Side-chain replacements in a nanobody against acylphosphatase

The target was acylphosphatase, with the sequence MRAHVIFEGLVQGVFFRANAQRFAQNHGLTGWVRNMPDGRVEAVFEGDEGSVDDAIEWCSNKQPHARVDRSTVDRSEPTGEYGDFSITH

The starting nanobody, numbered sequentially along its chain, was QVQLVESGGGLVQAGGSLRLSCAASGSVSTLSAMGWYRQAPGKERELVAAINLDIGRIYYADSVKGRFTISRDNAKNTVYLQMNSLKPEDTAVYYCAAEDNIRDDDYWGQGTQVTVSS

Predicted structure:
């Protein structure tokens, strides 16, 4: 499973990227996360479908220090191009 | 690069107070948040308190609300954690952390031990 996700809300300045990376690495996911210039957070998760869905749910609803008002998810076939989960720009 | 230097940890009896300090130096103009994590032995690191450096919004974990206060001194690029009414369960290594808006790394201090005896 590959998911491209845009998170909107109180998502920058709250350690969102670091916590997303930690969750992804602990669950065997690859991909990346970044802060967008417009205040949103963009991420790609690749891995087991259940783990990808768990990451989206956790980032959206379980982070107590962020408030995600909206998430936009585009699911597709995994590319296999990522070896780790990184914070990028 | 950003360096974070913590101070103020120590041993205190339950009900006591401590004040932690974290001084940030280096390329600090792009930092978007500073805050405090803690990690007790055998537990995951948890975010305790944070302040958004752009808008001033403050976060506290439920376990510390009403007892801990985060504040900042912009002139010194320093963040403080005032810890009152301390409990044995507050015993942990406390880490200062900073989020950068532009760079792809977050920054961490070395940690300072806080021990609350009953």

Nothing was measured experimentally; all structures and binding effects are computational predictions.

The first variant had asparagine in place of the binder's Asp104, a CDR3 residue that rested against the target's Thr88. It was predicted to gain affinity and became the baseline. Asn104 hydrogen-bonded to the target's Arg17 and Asn35 backbone and packed against Arg34, Asn35, Thr88 and His89. An amide can donate hydrogen bonds as well as accept them, which probably suited this polar patch. Elsewhere, the binder's Glu44 and Asn52 gained contacts, while its Leu47 lost one.

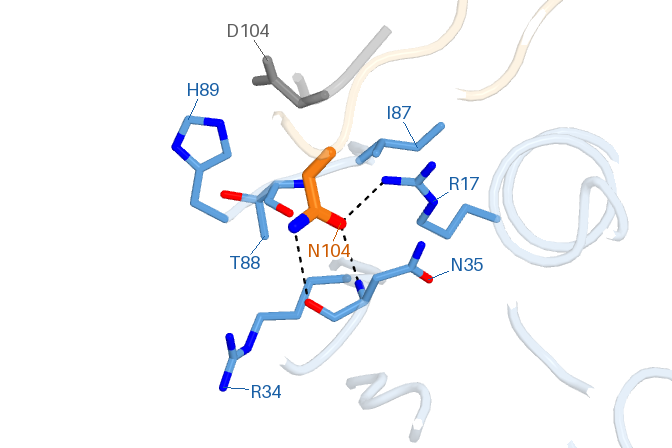
Asparagine in place of Asp104, with the old side chain gray, the new one orange and target residues, including Arg17, Asn35 and Thr88, blue. Only one of the repeated predictions is pictured each time, with dashes for its possible hydrogen bonds; a bond that most other predictions lack is treated as absent in the text.

Valine in place of Ile58 in CDR2 came with leucine in place of Glu99 in CDR3. Ile58 only grazed the target's His65, while Glu99 hydrogen-bonded to the backbone of the target's Gly13 and Phe15 and also lay against Arg17. Predicted binding was far weaker than the baseline's. No reliable pose emerged. Leucine's side chain cannot form those hydrogen bonds, making it the likelier cause, though the replacements were not separated.

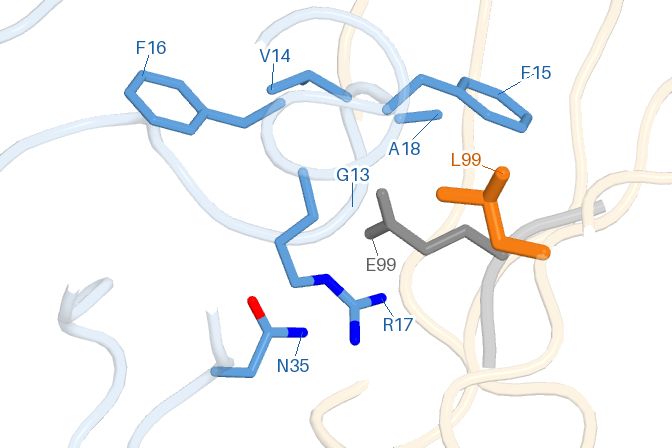
Leucine in place of Glu99, with the target's Gly13 through Ala18 and Asn35.

Tyrosine went in place of Ser32, a CDR1 residue that brushed the target's Gly13. Predicted affinity worsened. The ring packed against the target's Gln12 and Gly13, but the binder's Asn104 lost its Arg34 contact and its bond to the Asn35 backbone. The added bulk may have shifted the binder at the expense of better contacts.

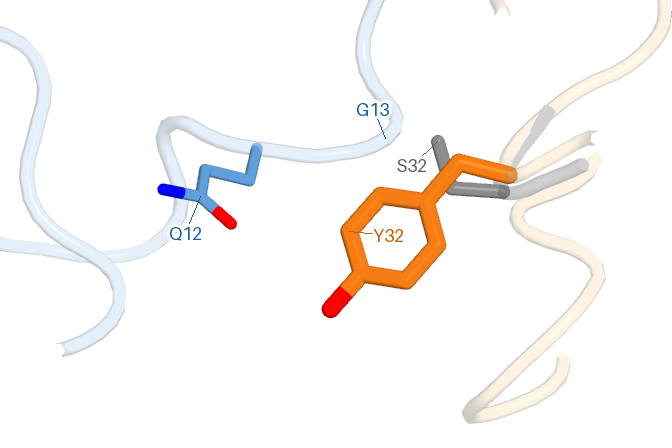
Tyrosine in place of Ser32, beside the target's Gln12 and Gly13.

Lysine in place of Arg57 in CDR2 was paired with histidine in place of Asn104. Arg57 lay against the target's Leu10 and His65 and bonded to the His65 backbone; Asn104 held the patch around Arg17 and Asn35. The variant was predicted to lose affinity. Its pose was uncertain, and either replacement could have disrupted the hydrogen bonding at its site.

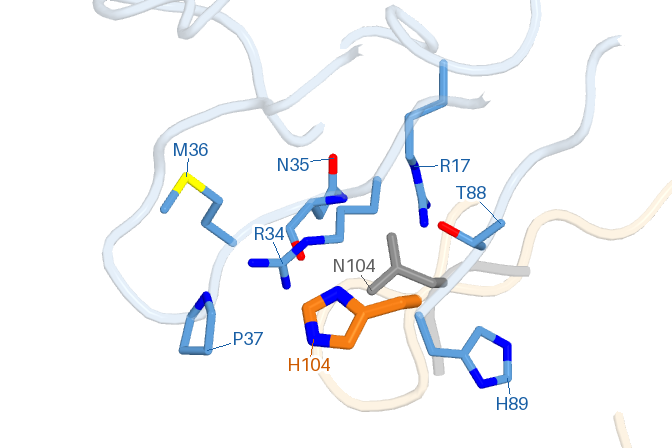
Histidine in place of Asn104, among the target's Arg17, Arg34, Asn35, Thr88 and His89.

Threonine alone was then put in place of Arg57, the binder's contact with the target's Leu10 and His65. This variant was expected to bind more strongly than the baseline, and replaced it. Thr57 hydrogen-bonded to His65 and no longer packed on Leu10. A short hydroxyl side chain apparently sufficed, and it removed a positive charge that had sat near the target's Arg67 in the starting design.

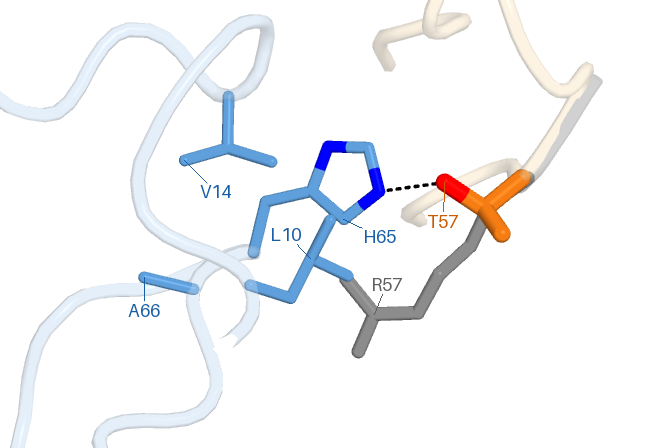
Threonine in place of Arg57, with the target's Leu10, Val14, His65 and Ala66.

Isoleucine in place of Ser32 accompanied arginine in place of Glu99. The serine had scarcely met the target's Gly13, while the glutamate bonded to the backbone of Gly13 and Phe15. Computed affinity fell sharply. The complex could not be modelled with confidence. Arginine is poorly suited to accepting backbone hydrogen bonds and would bring positive charge near the target's Arg17, though the larger residue at position 32 may have contributed.

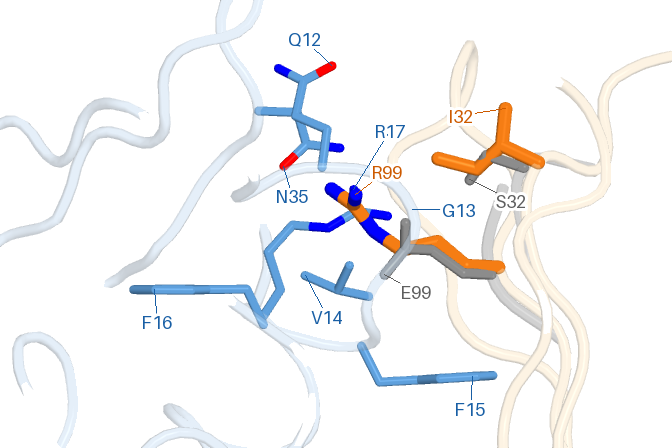
Arginine in place of Glu99 and isoleucine in place of Ser32, laid onto the earlier design's pose near the target's Gln12 through Arg17.

Tyrosine was tried in place of Thr57, which hydrogen-bonded to the target's His65. The variant was predicted to lose much of its affinity. No dependable pose was found. Tyrosine also has a hydroxyl, but carries it beyond a large ring, probably too far out to serve the same purpose.

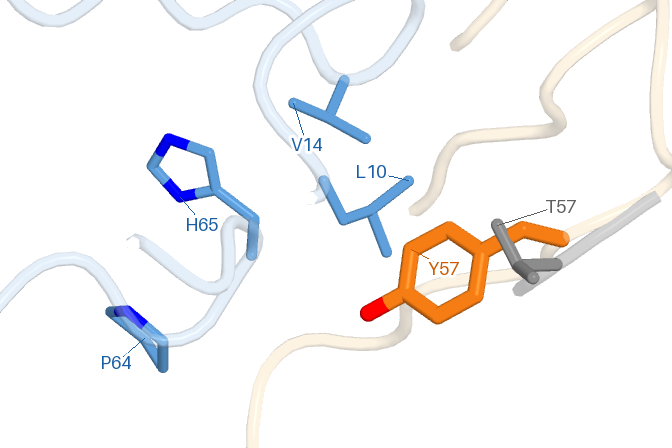
Tyrosine in place of Thr57, near the target's Leu10, Pro64 and His65.

Serine went in place of Asn101, a CDR3 residue hydrogen-bonded to the target's Asn35. Modelled binding was stronger than the baseline's, and the replacement was carried forward. Ser101 also bonded to Asn35, so the contacts do not explain the gain; the smaller residue may simply have fitted the loop more easily.

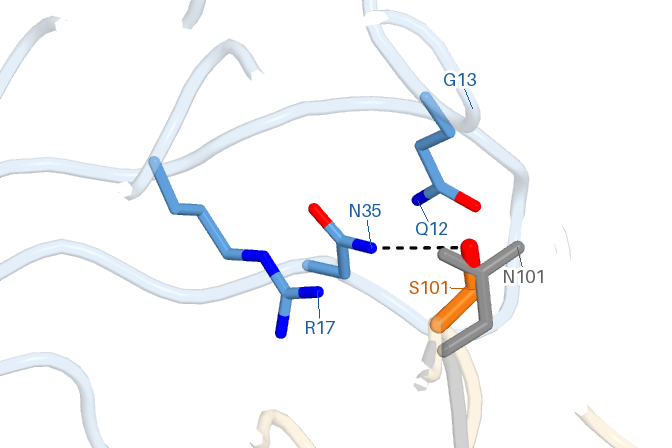
Serine in place of Asn101, with the target's Gln12, Gly13, Arg17 and Asn35.

Leucine in place of Ala97 and tryptophan in place of Ala98 were introduced together in CDR3. Ala97 packed against the target's Phe15, which Ala98 only skimmed. Predicted affinity worsened greatly. The pose was unreliable. Two larger side chains may have crowded the space that receives Phe15, but neither can be singled out.

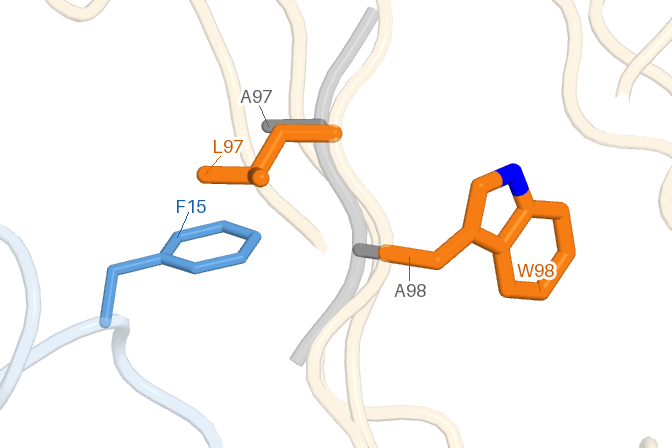
Leucine in place of Ala97 and tryptophan in place of Ala98, beside the target's Phe15.

Histidine in place of Asn104 was next tested on its own. The asparagine bonded to the target's Arg17 and to the backbone of Asn35 and Thr88. The variant was predicted to suffer a large loss of affinity. It had no trustworthy pose. Although histidine is polar, its ring presumably could not reproduce the geometry of the compact amide.

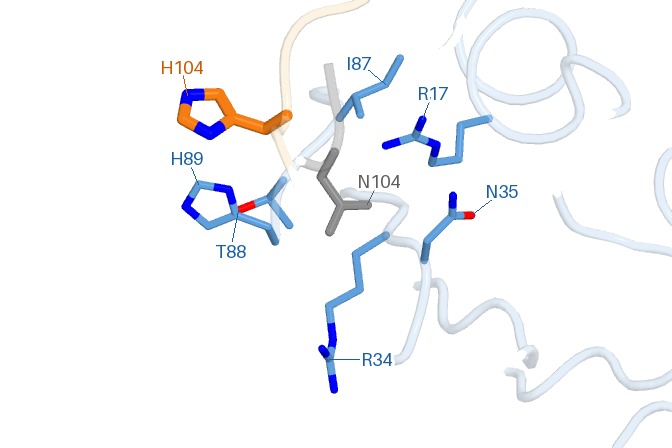
Histidine in place of Asn104, with the target's Arg17, Asn35 and Ile87 through His89.

Asparagine went in place of Asp106, a CDR3 residue salt-bridged to the target's Arg17. Binding was computed to be much weaker than the baseline's. No convincing pose emerged. The two side chains are almost the same shape, which suggests that the negative charge mattered in this baseline.

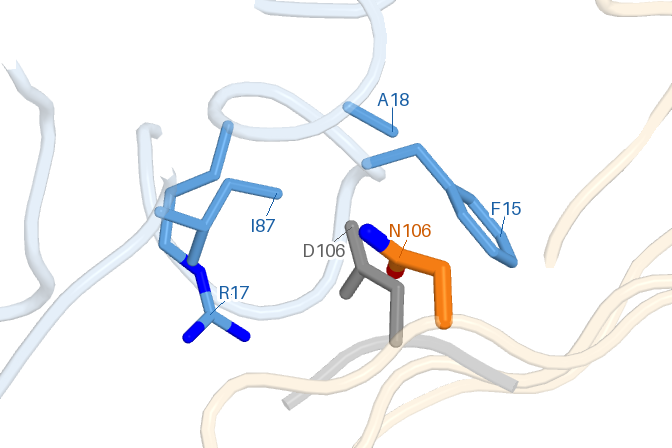
Asparagine in place of Asp106, near the target's Phe15, Arg17, Ala18 and Ile87.

Serine in place of Thr57 was combined with methionine in place of Ala98. Thr57 bonded to the target's His65, and Ala98 was in marginal contact with its Phe15. Predicted affinity improved, and both replacements entered the baseline. Ser57 bonded to His65 through both side chain and backbone, while Met98 still only grazed Phe15. The binder's Ile55 reached the target's Leu10, and Asp106 lost its salt bridge. A closer fit of CDR2 is a plausible reason, although neither replacement was tested alone.

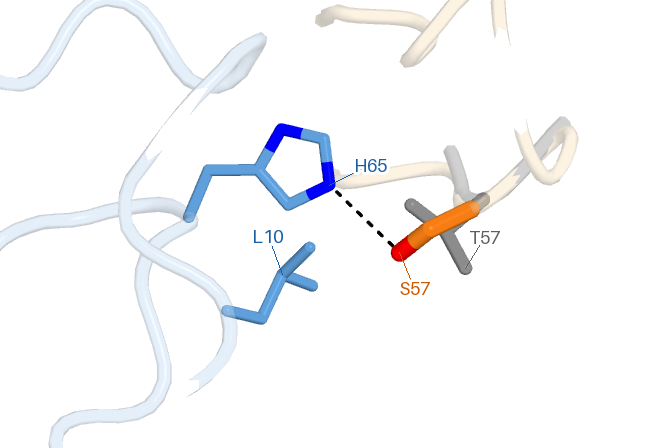
Serine in place of Thr57, with the target's Leu10 and His65.

Valine in place of Ile58 returned, with tryptophan in place of Asn104. Ile58 brushed the target's His65; Asn104 now packed against the target's Ile87, Thr88 and His89 and bonded to the His89 backbone. The variant was predicted to lose a great deal of affinity. Val58 made no lasting contact, and Trp104 kept Thr88 and His89 but lost Ile87 and the hydrogen bond, though the Asp106 salt bridge reappeared. The histidine result makes the ring at 104 the stronger suspect, without clearing the valine.

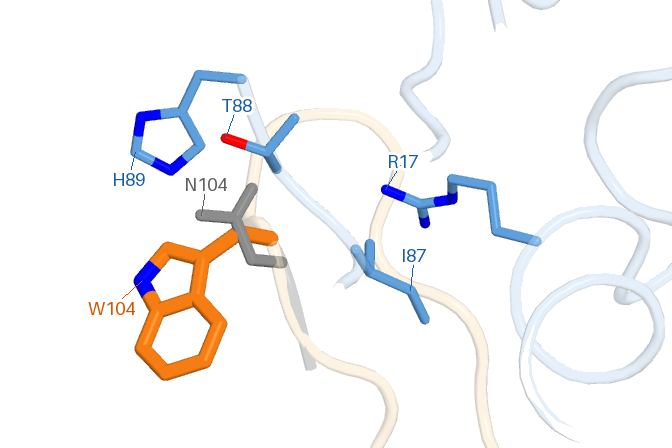
Tryptophan in place of Asn104, with the target's Arg17, Ile87, Thr88 and His89.

Proline was put in place of Asp106, which in this baseline only lightly touched the target's Arg17, Ala18 and Ile87. Expected binding was far weaker than the baseline's. The pose could not be established. Besides removing the charge, proline restricts the backbone and may have distorted CDR3.

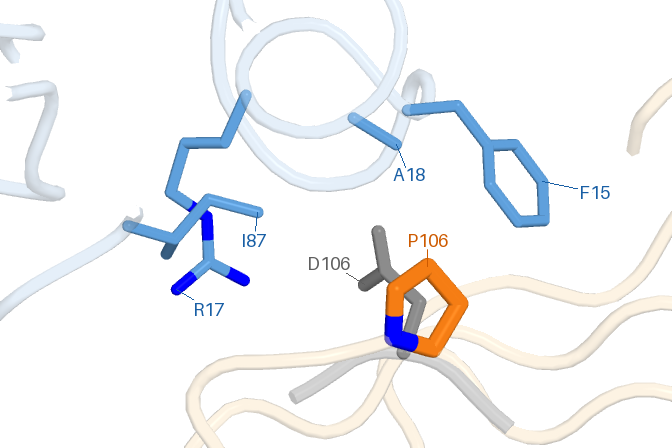
Proline in place of Asp106, near the target's Phe15, Arg17, Ala18 and Ile87.

Valine was also tried in place of Asp106, at the same loose contact with the target's Arg17, Ala18 and Ile87. Computed affinity worsened. Val106 packed against Ala18 and Ile87, and the binder's Glu99 and Asn104 regained contacts with Arg17 and Asn35, respectively. These additions apparently did not make up for losing a negative charge near Arg17, even one without a steady salt bridge.

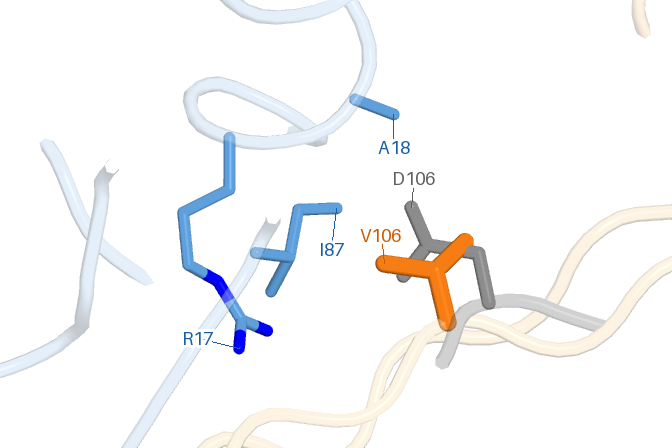
Valine in place of Asp106, with the target's Arg17, Ala18 and Ile87.

Glutamine went in place of Asn52, a CDR2 residue bonded to the backbone of the target's Gln12 and Gly13. The variant was predicted to lose affinity. Gln52 kept the Gln12 bond but lost the one to Gly13, and the binder's Ile55 left the target's Leu10, although Leu47 and Glu99 picked up contacts. The extra methylene probably put the amide out of register with the target loop.

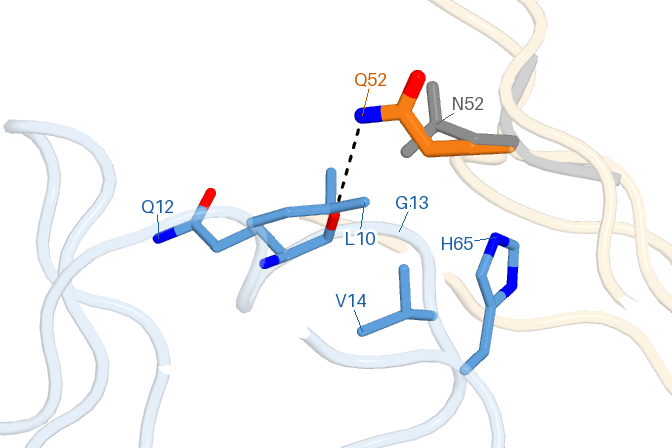
Glutamine in place of Asn52, with the target's Leu10, Gln12, Gly13 and Val14.

Lysine was put in place of Arg103, a CDR3 residue whose backbone bonded to the target's Arg17. The variant was predicted to bind about as strongly as the baseline and was not carried forward. Lys103 made the same bond, as might be expected when the main chain supplies the contact and the charge is preserved.

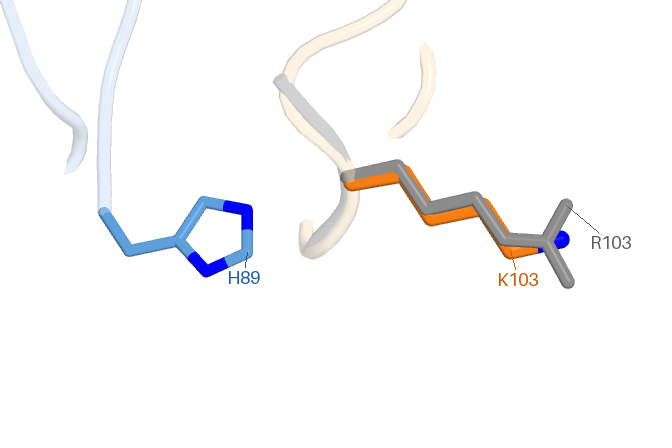
Lysine in place of Arg103, near the target's His89.

Leucine in place of Ala97 came with glutamate in place of Arg103. The alanine packed against the target's Phe15, and the arginine's backbone bonded to the target's Arg17. Predicted affinity dropped steeply. Both contacts survived and the Asp106 salt bridge returned, but the binder's framework Tyr37 lost its packing on Phe15. Leucine may have nudged that ring away from Tyr37, though the charge reversal at 103 could also have been responsible.

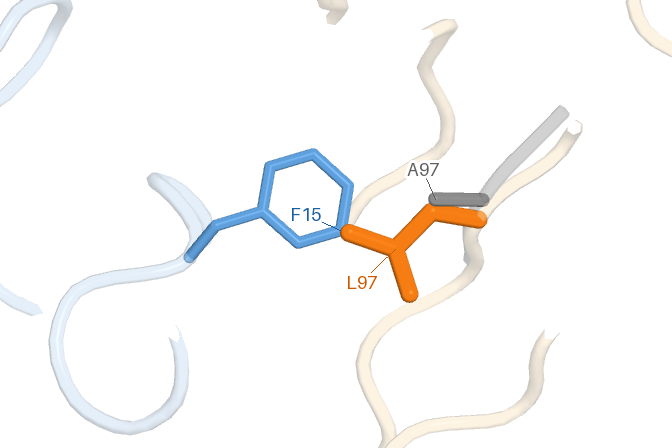
Leucine in place of Ala97, beside the target's Phe15.

Glutamate went in place of Asp105, a CDR3 residue with no persistent target contact. The variant was predicted to keep about the same affinity, and the baseline stood. Glu105 just reached the target's Ile87, and Asp106 regained its salt bridge without evident benefit. A conservative change at the edge of the interface seemed to matter little.

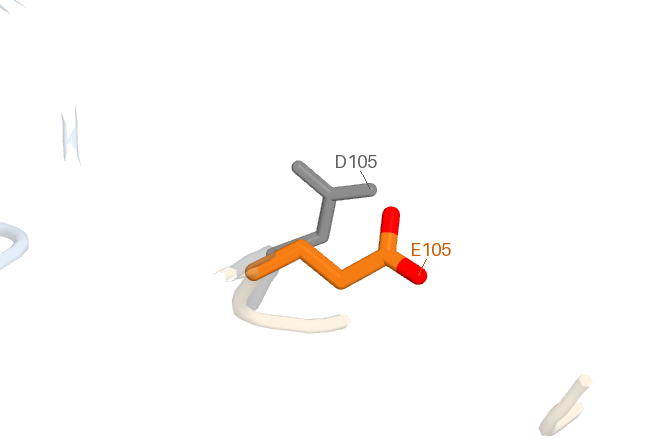
Glutamate in place of Asp105, with no target residue close enough to be drawn.

The best design overall carried serine in place of Arg57, methionine in place of Ala98, serine in place of Asn101 and asparagine in place of Asp104. It was predicted to bind far more strongly than the starting nanobody, with a confidently modelled interface. Its sequence was QVQLVESGGGLVQAGGSLRLSCAASGSVSTLSAMGWYRQAPGKERELVAAINLDIGSIYYADSVKGRFTISRDNAKNTVYLQMNSLKPEDTAVYYCAMEDSIRNDDYWGQGTQVTVSS

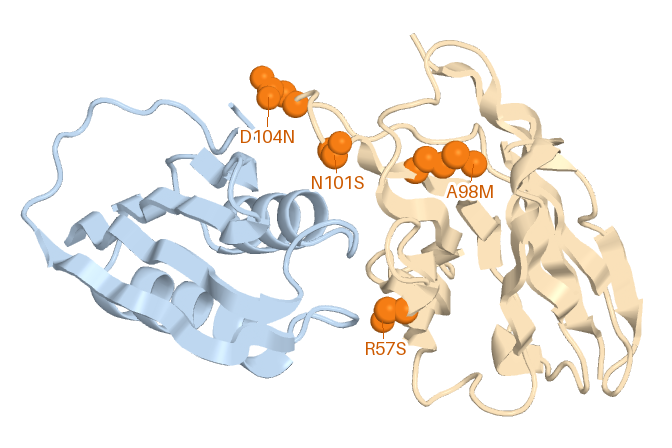
The whole final complex, with the target pale blue, the binder pale orange and the side chains that differ from the start as orange spheres.

The predictions favor a binder that surrounds the target's Phe15 with Tyr37 and small alanines at 33, 50 and 97, and that engages the neighboring Gln12 to Phe15 backbone with Asn52 and Glu99. Toward the target's His65, they favor serine or threonine at 57, with Tyr59 packing alongside. In CDR3 they favor serine at 101 near the target's Asn35, a compact amide at 104 against Ile87 through His89, and aspartate at 106 near Arg17, which the backbone at 100 and 103 also holds. Conservative replacements at 103 and 105 appear to be tolerated.

The predictions argue against rings at 32, 57 and 104, a longer amide at 52 and neutral residues at 106. Replacing Glu99 or enlarging Ala97 also looks unfavorable, though both were seen only in paired replacements. Throughout, the models favored short polar side chains with well-placed hydrogen bonds over bulk that merely added contact.